# Side-chain swaps in a minibinder against ParA

The target is the chromosome partitioning protein ParA from Vibrionaceae.

Target sequence: MFIGYKSSKSKKILIMNSKGGAGKSSLTMAMARLFSSKNIKTELIDLDPQNTSYFWGGNNKEIRTQTFLTSSRVPFSLALKLELDTELTIIDTPSNFNKFELDKYLSLADKIILPLQASPIDLHSILGFIKNLIASPVYKKRNIPVCFVITRYKGRVGDLELMHRVLNKLKYPIIGVMSESDAYQSLFIDEDVKVFQYLDKNLWVEIERWINI

Starting binder sequence: SEEELLEQLEESLDRVQELAEEEADNPEGDDEDDTLIDAFDRLLRLMRRYYRGRRGGDDDDDDFFDDDDDDDDDD

A model of the two together, with the target as the first chain:
Amino acid sequence: MFIGYKSSKSKKILIMNSKGGAGKSSLTMAMARLFSSKNIKTELIDLDPQNTSYFWGGNNKEIRTQTFLTSSRVPFSLALKLELDTELTIIDTPSNFNKFELDKYLSLADKIILPLQASPIDLHSILGFIKNLIASPVYKKRNIPVCFVITRYKGRVGDLELMHRVLNKLKYPIIGVMSESDAYQSLFIDEDVKVFQYLDKNLWVEIERWINI
Amino acid sequence: SEEELLEQLEESLDRVQELAEEEADNPEGDDEDDTLIDAFDRLLRLMRRYYRGRRGGDDDDDDFFDDDDDDDDDD
Repeated sequence: MFIGYKSSKSKKILIMNSKGGAGKSSLTMAMARLFSSKNIKTELIDLDPQNTSYFWGGNNKEIRTQTFLTSSRVPFSLALKLELDTELTIIDTPSNFNKFELDKYLSLADKIILPLQASPIDLHSILGFIKNLIASPVYKKRNIPVCFVITRYKGRVGDLELMHRVLNKLKYPIIGVMSESDAYQSLFIDEDVKVFQYLDKNLWVEIERWINI
Repeated sequence: SEEELLEQLEESLDRVQELAEEEADNPEGDDEDDTLIDAFDRLLRLMRRYYRGRRGGDDDDDDFFDDDDDDDDDD
């Protein structure tokens, strides 16, 4: 029934950012709901100390959810077990981590998605993250695909345009925007997935294509 | 001025893009990692100065950015 993390054939998607922020947990939970609603066997690993997605997943019977203490001396890949038939594993990472911890998280991933607010603080933090990423031997060896999703707009006019220019110049695609909308509450509370049919439809199509499951 | 900072940002982005393309063409060249990292550090400093002029609340404004660069990191 269970298999070691490294032996699992599931596609492993890492959700990261370099600064604490709303949007990482929301994106994680929405993605888990989306793929589960398509009958893709999905598991969630919550490494974030606030455990938001873990507590949400504990109330959701369709999506197996685990947490893991980042202070554990056992490597993540040795301690984590997945169900044998799991097709997609979503890993929700801590918002703050150093370069050594970055390499540990990179070792878990097939692909990386970063939620990003259109704000000066988030753009600066993401550029700092990209600097650490390109300096990482693990990243360079594995050539892990990375994309961005805009989750909130809090900046002045033009901050989103600057963000697009910077990230496009660095060849890190922004694949869509997740609206800040109360309509997503149905995904988090009552398992109603109709929101994917009318809100941010292009984003969800691009996420499916990006993950390529 | 804001226009001068934006122009410097564009030049810094072009430099980072050029170096990143050179790294992709020669992934075994470790010496270019240091040059790319230095270019990224300049980009980050320019971004901080740009946003300091715009005052984004709890951003980097209180760091006295005139000489705030990589030399004061704690690693």

All structures here are modeled rather than measured, so every effect on binding is a prediction.

## The lysine contacts and the Pro120 edge

Round 1 gives the binder aspartate in place of Glu21, isoleucine in place of Leu36 and tyrosine in place of Asp41. There is reason to expect that these swaps make binding weaker. In the starting design, Glu21 and Asp41 form salt bridges with the target's Lys171 and Lys131, respectively, and Leu36 rests against its Ile134. The variant has no reliable pose, so its contacts are unknown, but shortening one acid and removing another may disrupt the charge pairing.

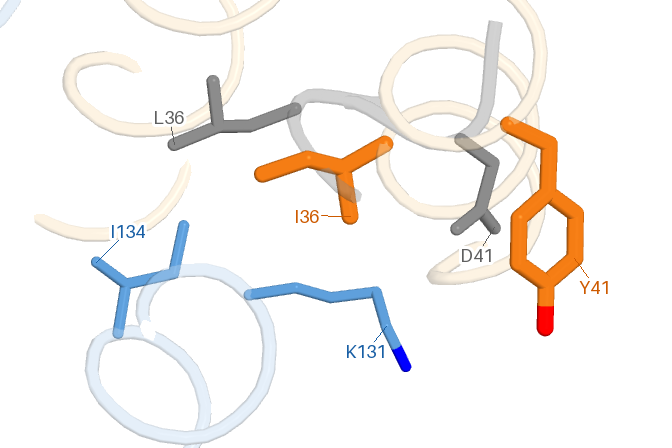
Tyrosine in place of Asp41 and isoleucine in place of Leu36, with old side chains gray, new ones orange and target Lys131 and Ile134 blue. The close-ups each come from a single predicted structure, whose polar contacts are dashed; the text follows the consensus of the predictions, so the two can differ.

Round 2 returns to the start with lysine in place of Glu21, glutamine in place of Asp41 and histidine in place of Tyr51. Binding under these swaps is predicted to be impaired. No dependable pose emerges. The same salt bridges lose their acids, and histidine offers less nonpolar surface where Tyr51 meets target Pro120 and Leu123. The starting design stays.

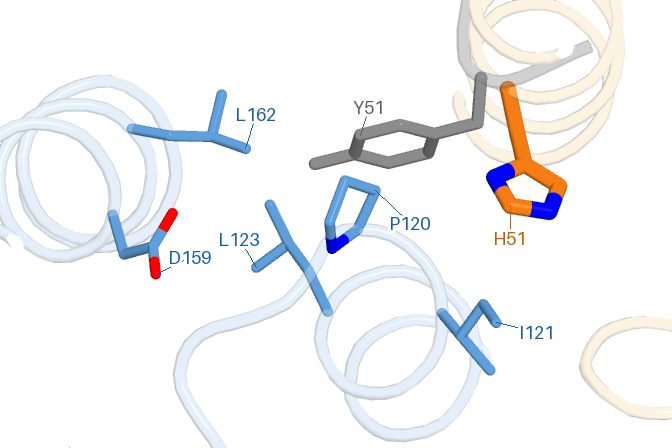
Histidine in place of Tyr51, with target Pro120, Leu123 and Leu162.

## Around the target's His124

Round 3 puts tyrosine in place of Phe64, in binder helix 3, and phenylalanine in place of Asp68, in a loop. The predicted effect is highly favorable for binding. Neither old residue has a steady target contact, whereas Tyr64 lies against target Ile121 and His124 and hydrogen-bonds to the histidine. Phe68 also meets His124, and the binder's unchanged Phe65 now engages target Pro120, Ile121 and His124. This aromatic cluster appears to outweigh losses elsewhere, including the salt bridge from binder Arg54 to target Asp159. Both swaps are carried forward.

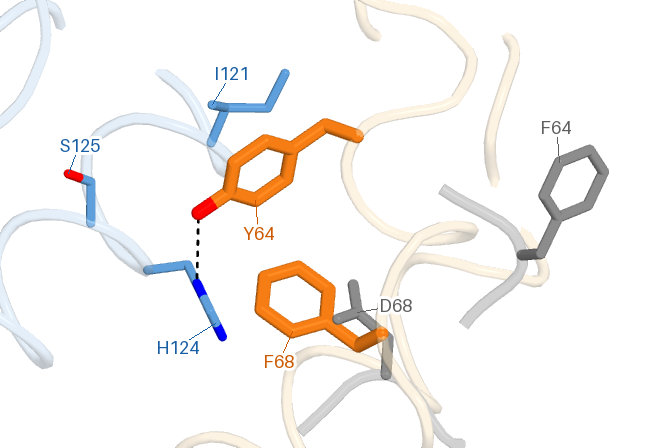
Tyrosine in place of Phe64 and phenylalanine in place of Asp68, with target Ile121 and His124 and the old binder laid onto the new pose.

Round 4, with leucine in place of Met47 and threonine in place of Tyr51, is a large predicted regression from the best design so far. Both helix 2 positions keep their target partners: Leu123 and His124 for position 47, and Pro120 for position 51. However, the pose shifts, separating binder Tyr64 from His124 and binder Phe65 from Pro120. The shorter side chains may seat helix 2 in a way that unsettles the aromatic cluster.

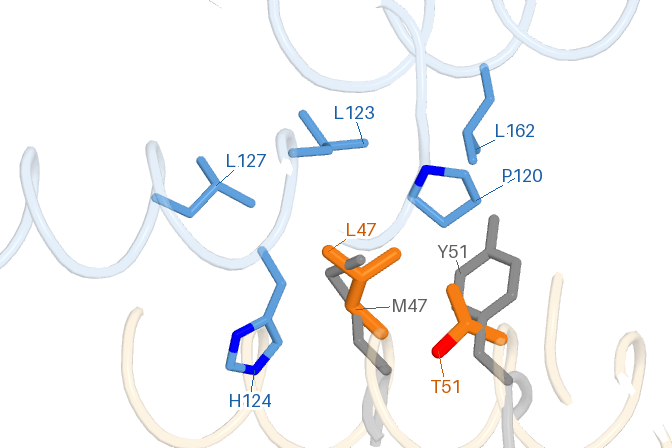
Leucine in place of Met47 and threonine in place of Tyr51, with target Pro120, Leu123 and His124.

## The target helix from Leu127 to Ile134

Round 5 introduces asparagine in place of Leu44 and glutamine in place of Asp60. These swaps are estimated to diminish binding greatly. Leu44 sits against target His124 and Leu127, while Asp60 has no steady partner. The variant cannot be placed with confidence, and the loss of nonpolar packing at position 44 is the likelier cause.

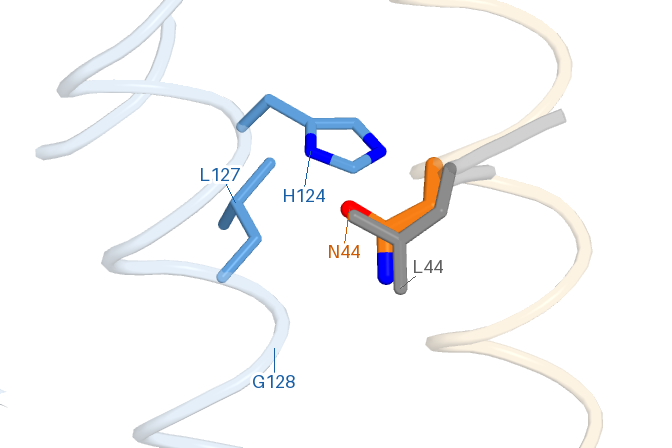
Asparagine in place of Leu44, with target His124, Leu127 and Gly128.

Round 6 tries asparagine in place of Ile37, arginine in place of Leu44 and glutamate in place of Asp60. There is reason to expect much weaker binding. Ile37 normally leans on target Lys131, and arginine brings a long, charged chain to the position facing target Leu127. No credible pose results, which again suggests that position 44 needs a nonpolar residue, although neither round isolates it.

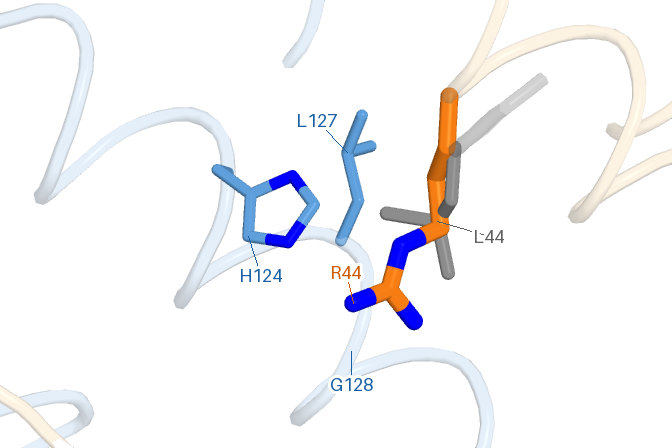
Arginine in place of Leu44, with target His124, Leu127 and Gly128.

In round 7, binding with glutamine in place of Leu43 and tyrosine in place of Phe68 is predicted to be severely impaired. Beforehand, Leu43 touches target Leu127 and Phe68 touches target His124; afterward, the binder's placement is uncertain. Both swaps add polar groups at packing sites, where shedding water without gaining a hydrogen bond could be costly.

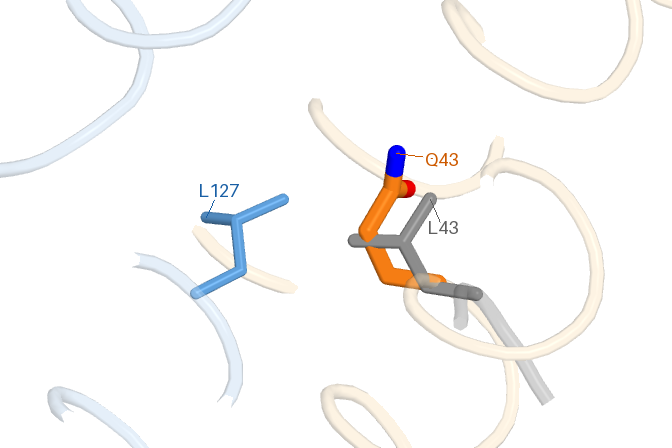
Glutamine in place of Leu43, with target Leu127.

Round 8 alters helix 2 with aspartate in place of Ile37, tryptophan in place of Phe40 and tyrosine in place of Met47. The computed effect is strongly unfavorable for binding. Asp37 only grazes target Lys131 despite their opposite charges. Trp40 keeps target Ile130 and Lys131 and reaches Leu127, but gives up Ile134 and Leu170. Tyr47 adds a hydrogen bond to the backbone of target Pro120, yet binder Leu36 and Leu43 lose their packing. The larger rings may hold neighboring side chains away from the surface.

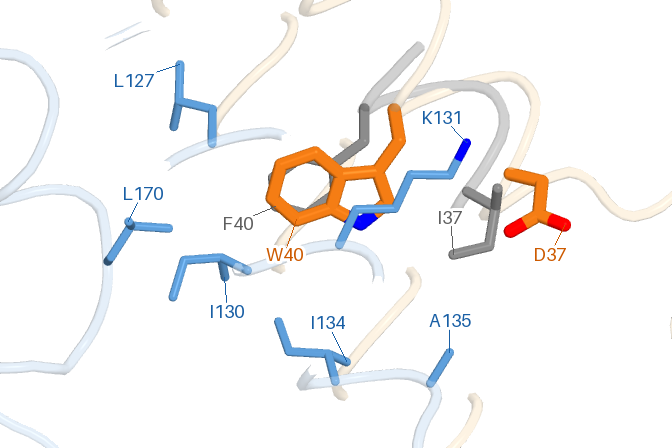
Tryptophan in place of Phe40 and aspartate in place of Ile37, with target Leu127, Ile130, Lys131 and Ile134.

## Around the target's Lys169 and Leu170

Round 9 combines aspartate in place of Gln17, phenylalanine in place of Arg48 and asparagine in place of Asp58. It is a large predicted step back from the best design so far. Gln17 hydrogen-bonds to the backbone of target Lys169, Arg48 hydrogen-bonds to target His124, and Asp58 has no regular contact. The variant lacks a trustworthy pose, possibly because the aspartate and phenylalanine side chains cannot act as hydrogen-bond donors.

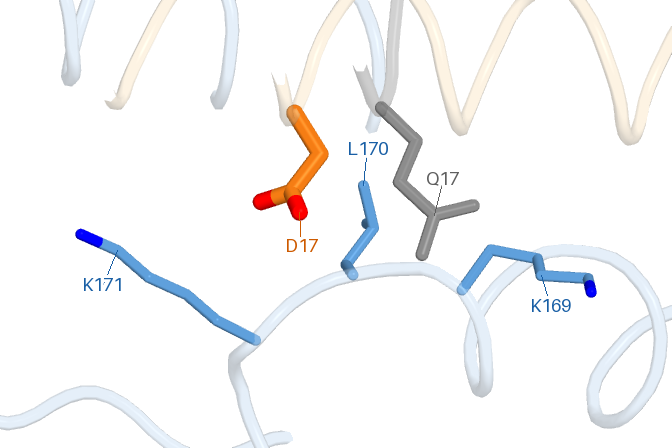
Aspartate in place of Gln17, with target Lys169, Leu170 and Lys171.

Round 10 puts histidine in place of both Phe40 and Tyr64. The pair is estimated to reduce binding sharply. Phe40 lies among target Ile130, Lys131, Ile134 and Leu170, while Tyr64 covers target Ile121 and His124. The new contacts cannot be assigned reliably, but a smaller, more polar ring plausibly fits one or both sites poorly.

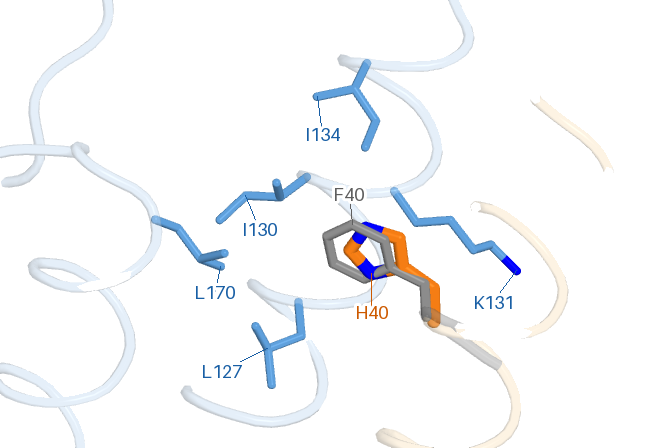
Histidine in place of Phe40, with target Ile130, Ile134 and Leu170 and the variant laid onto the earlier design's pose.

Round 11 brings lysine in place of Ala20, glutamine in place of Asp33 and glutamate in place of Asp60. There is reason to expect that these swaps make binding stronger. None of the old residues has a steady contact in the preceding design. Lys20 now hydrogen-bonds to the backbone of target Leu170, and Gln33 to target Lys140 and the backbone of Ile134. Glu60 rests on target Ile121 and forms a salt bridge with its Lys154. Greater side-chain reach may explain the gain, although no single swap can be credited. All three are carried forward.

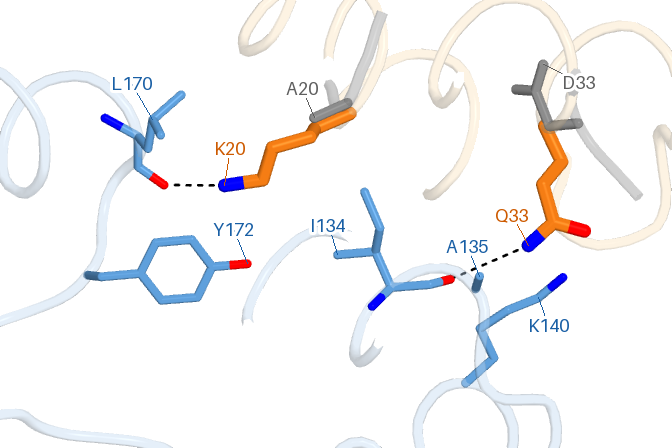
Glutamine in place of Asp33 and lysine in place of Ala20, with target Ile134, Lys140 and Leu170.

## The aromatic face of binder helix 3

In round 12, binding with alanine in place of Asp14, tyrosine in place of Arg54 and phenylalanine in place of Tyr64 is predicted to be greatly impaired. Ala14 gives up a salt bridge to target Lys169. Tyr54 has no steady contact, whereas Arg54, in the best design so far, again pairs with target Asp159. Phe64, lacking the hydroxyl, keeps target Ile121 but loses His124, which binder Phe68 also leaves. Any of these losses could contribute.

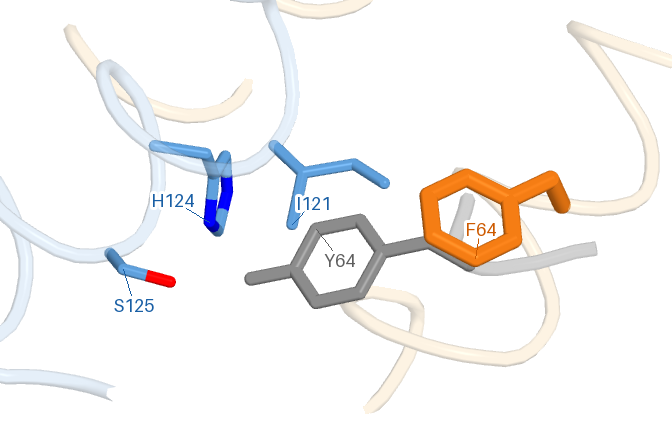
Phenylalanine in place of Tyr64, with target Ile121, His124 and Ser125.

Round 13 uses leucine in place of Tyr64 and threonine in place of Phe65. The predicted effect is unfavorable for binding. The old rings together cover target Pro120, Ile121 and His124. The variant adopts a different pose, with Leu64 just brushing target Leu162 and Thr65 making no consistent contact, which suggests that the rings help position helix 3.

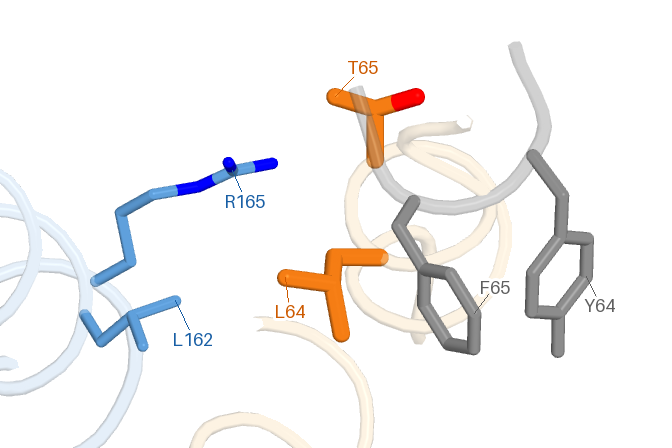
Leucine in place of Tyr64 and threonine in place of Phe65, with target Leu162 and Arg165 and the old binder laid onto the new pose.

Round 14, with tyrosine in place of Glu23, methionine in place of Gln33 and glutamine in place of Phe65, is a predicted regression from the best design so far. Tyr23 trades a salt bridge with target Lys140 for packing, and Met33 lies against target Ile134 without glutamine's hydrogen bonds. Gln65 loses target Pro120 and His124. The pose again differs, consistent with an anchoring role for Phe65.

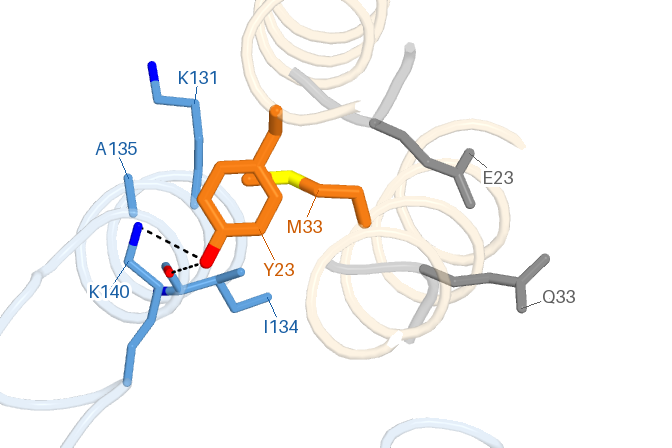
Methionine in place of Gln33 and tyrosine in place of Glu23, with target Ile134 and Lys140 and the old binder laid onto the new pose.

## The target surface from Arg156 to Lys169

Round 15 puts methionine in place of Glu10, in helix 1, and proline in place of Gly56, in a loop. The swaps are estimated to leave binding about unchanged. Met10 settles against target Arg165 and Lys169, which Glu10 only skims. Pro56, having no backbone NH, loses glycine's hydrogen bond to target Arg156. Gain and loss may cancel, and the variant is not kept.

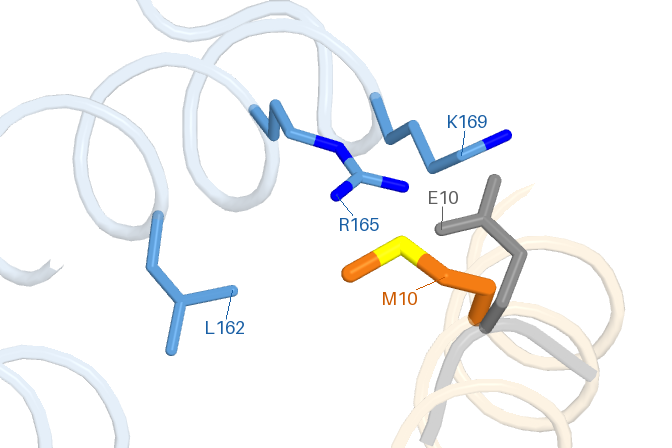
Methionine in place of Glu10, with target Leu162, Arg165 and Lys169.

Round 16 combines methionine in place of Glu10 with leucine in place of both Glu23 and Met47. There is reason to expect stronger binding. Met10 again meets target Arg165 and Lys169, and Leu23 exchanges the salt bridge with target Lys140 for packing, plausibly along the lysine's hydrocarbon stem. Leu47 retains target Leu123 and His124. Binder Leu13 and Gln17 gain packing on target Lys169 and Lys171, while binder Ile37 and Leu44 lose some. The contacts do not single out a cause, but leucine's acceptance at position 47 points toward Thr51 as the liability in round 4. All three swaps are carried forward.

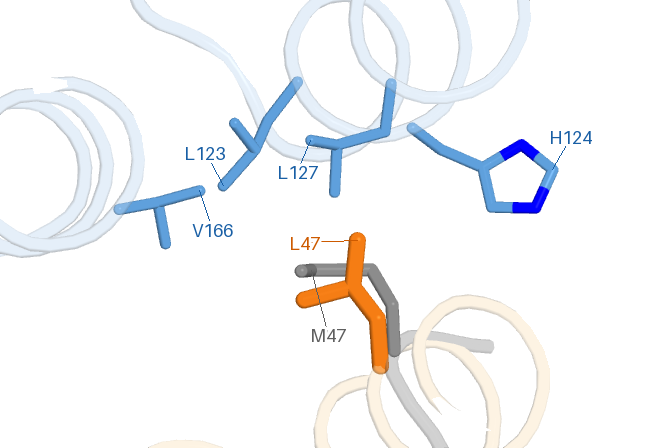
Leucine in place of Met47, with target Leu123, His124 and Leu127.

In round 17, binding with arginine in place of Leu43, phenylalanine in place of Tyr50 and glutamine in place of Glu60 is predicted to be heavily impaired. Leu43 has only slight contact with target Leu127, while Tyr50 and Glu60 meet target Leu162 and Ile121. The variant yields no convincing pose. As in round 7, a polar group at position 43 may disturb nonpolar packing, though the other swaps could share the blame.

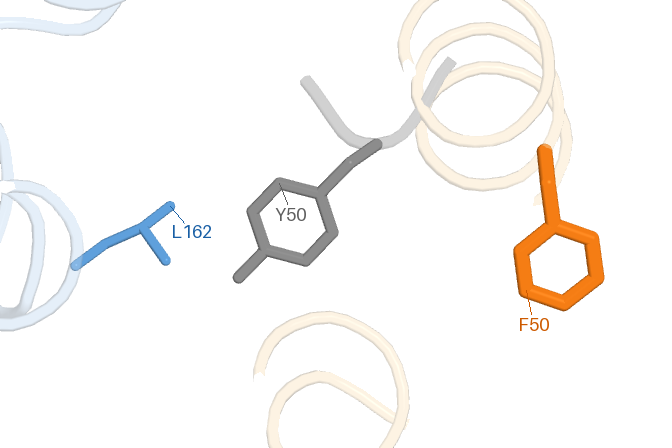
Phenylalanine in place of Tyr50, with target Leu162 and the variant laid onto the earlier design's pose.

## The whole interface

The best design overall comes from round 16 and includes the swaps of rounds 3 and 11. Its interface is modeled with confidence, and its predicted binding is far better than that of the start.

Final binder sequence: SEEELLEQLMESLDRVQELKEELADNPEGDDEQDTLIDAFDRLLRLLRRYYRGRRGGDDEDDDYFDDFDDDDDDD

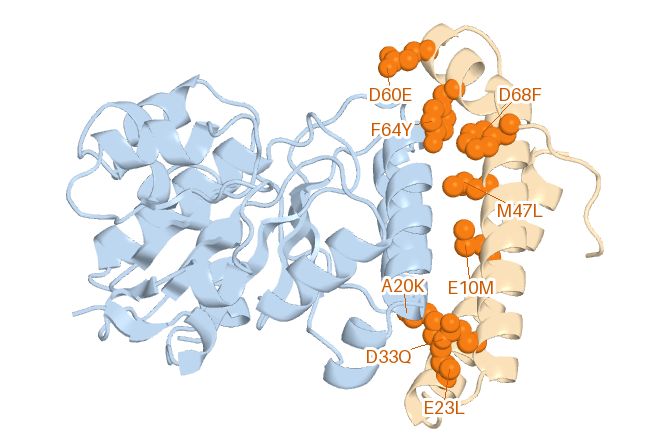
The final complex, with the target pale blue, the binder pale orange and side chains that differ from the start as orange spheres.

The predictions favor a nonpolar face on binder helix 2, with Leu36, Ile37, Phe40, Leu44 and Leu47 along the target helix from Leu123 to Ile134. They also favor aromatic rings at binder positions 51, 64, 65 and 68 around target Pro120, Ile121 and His124, with tyrosine at 64 supplying a hydrogen bond. On helix 1, Leu13 and Val16 provide nonpolar cover for target Leu170.

Around this core, the favored design keeps acids at binder positions 14 and 41, opposite target Lys169 and Lys131, and long hydrogen-bonding side chains at 20, 33 and 48. Not every basic target residue needs an acid, since methionine and leucine serve at binder positions 10 and 23.

Because every round combines swaps, these preferences remain inferences. The predictions argue against polar or charged residues at binder positions 37, 43 and 44, a bulkier or more polar ring at 40, and removal of the rings at 51, 64 and 65.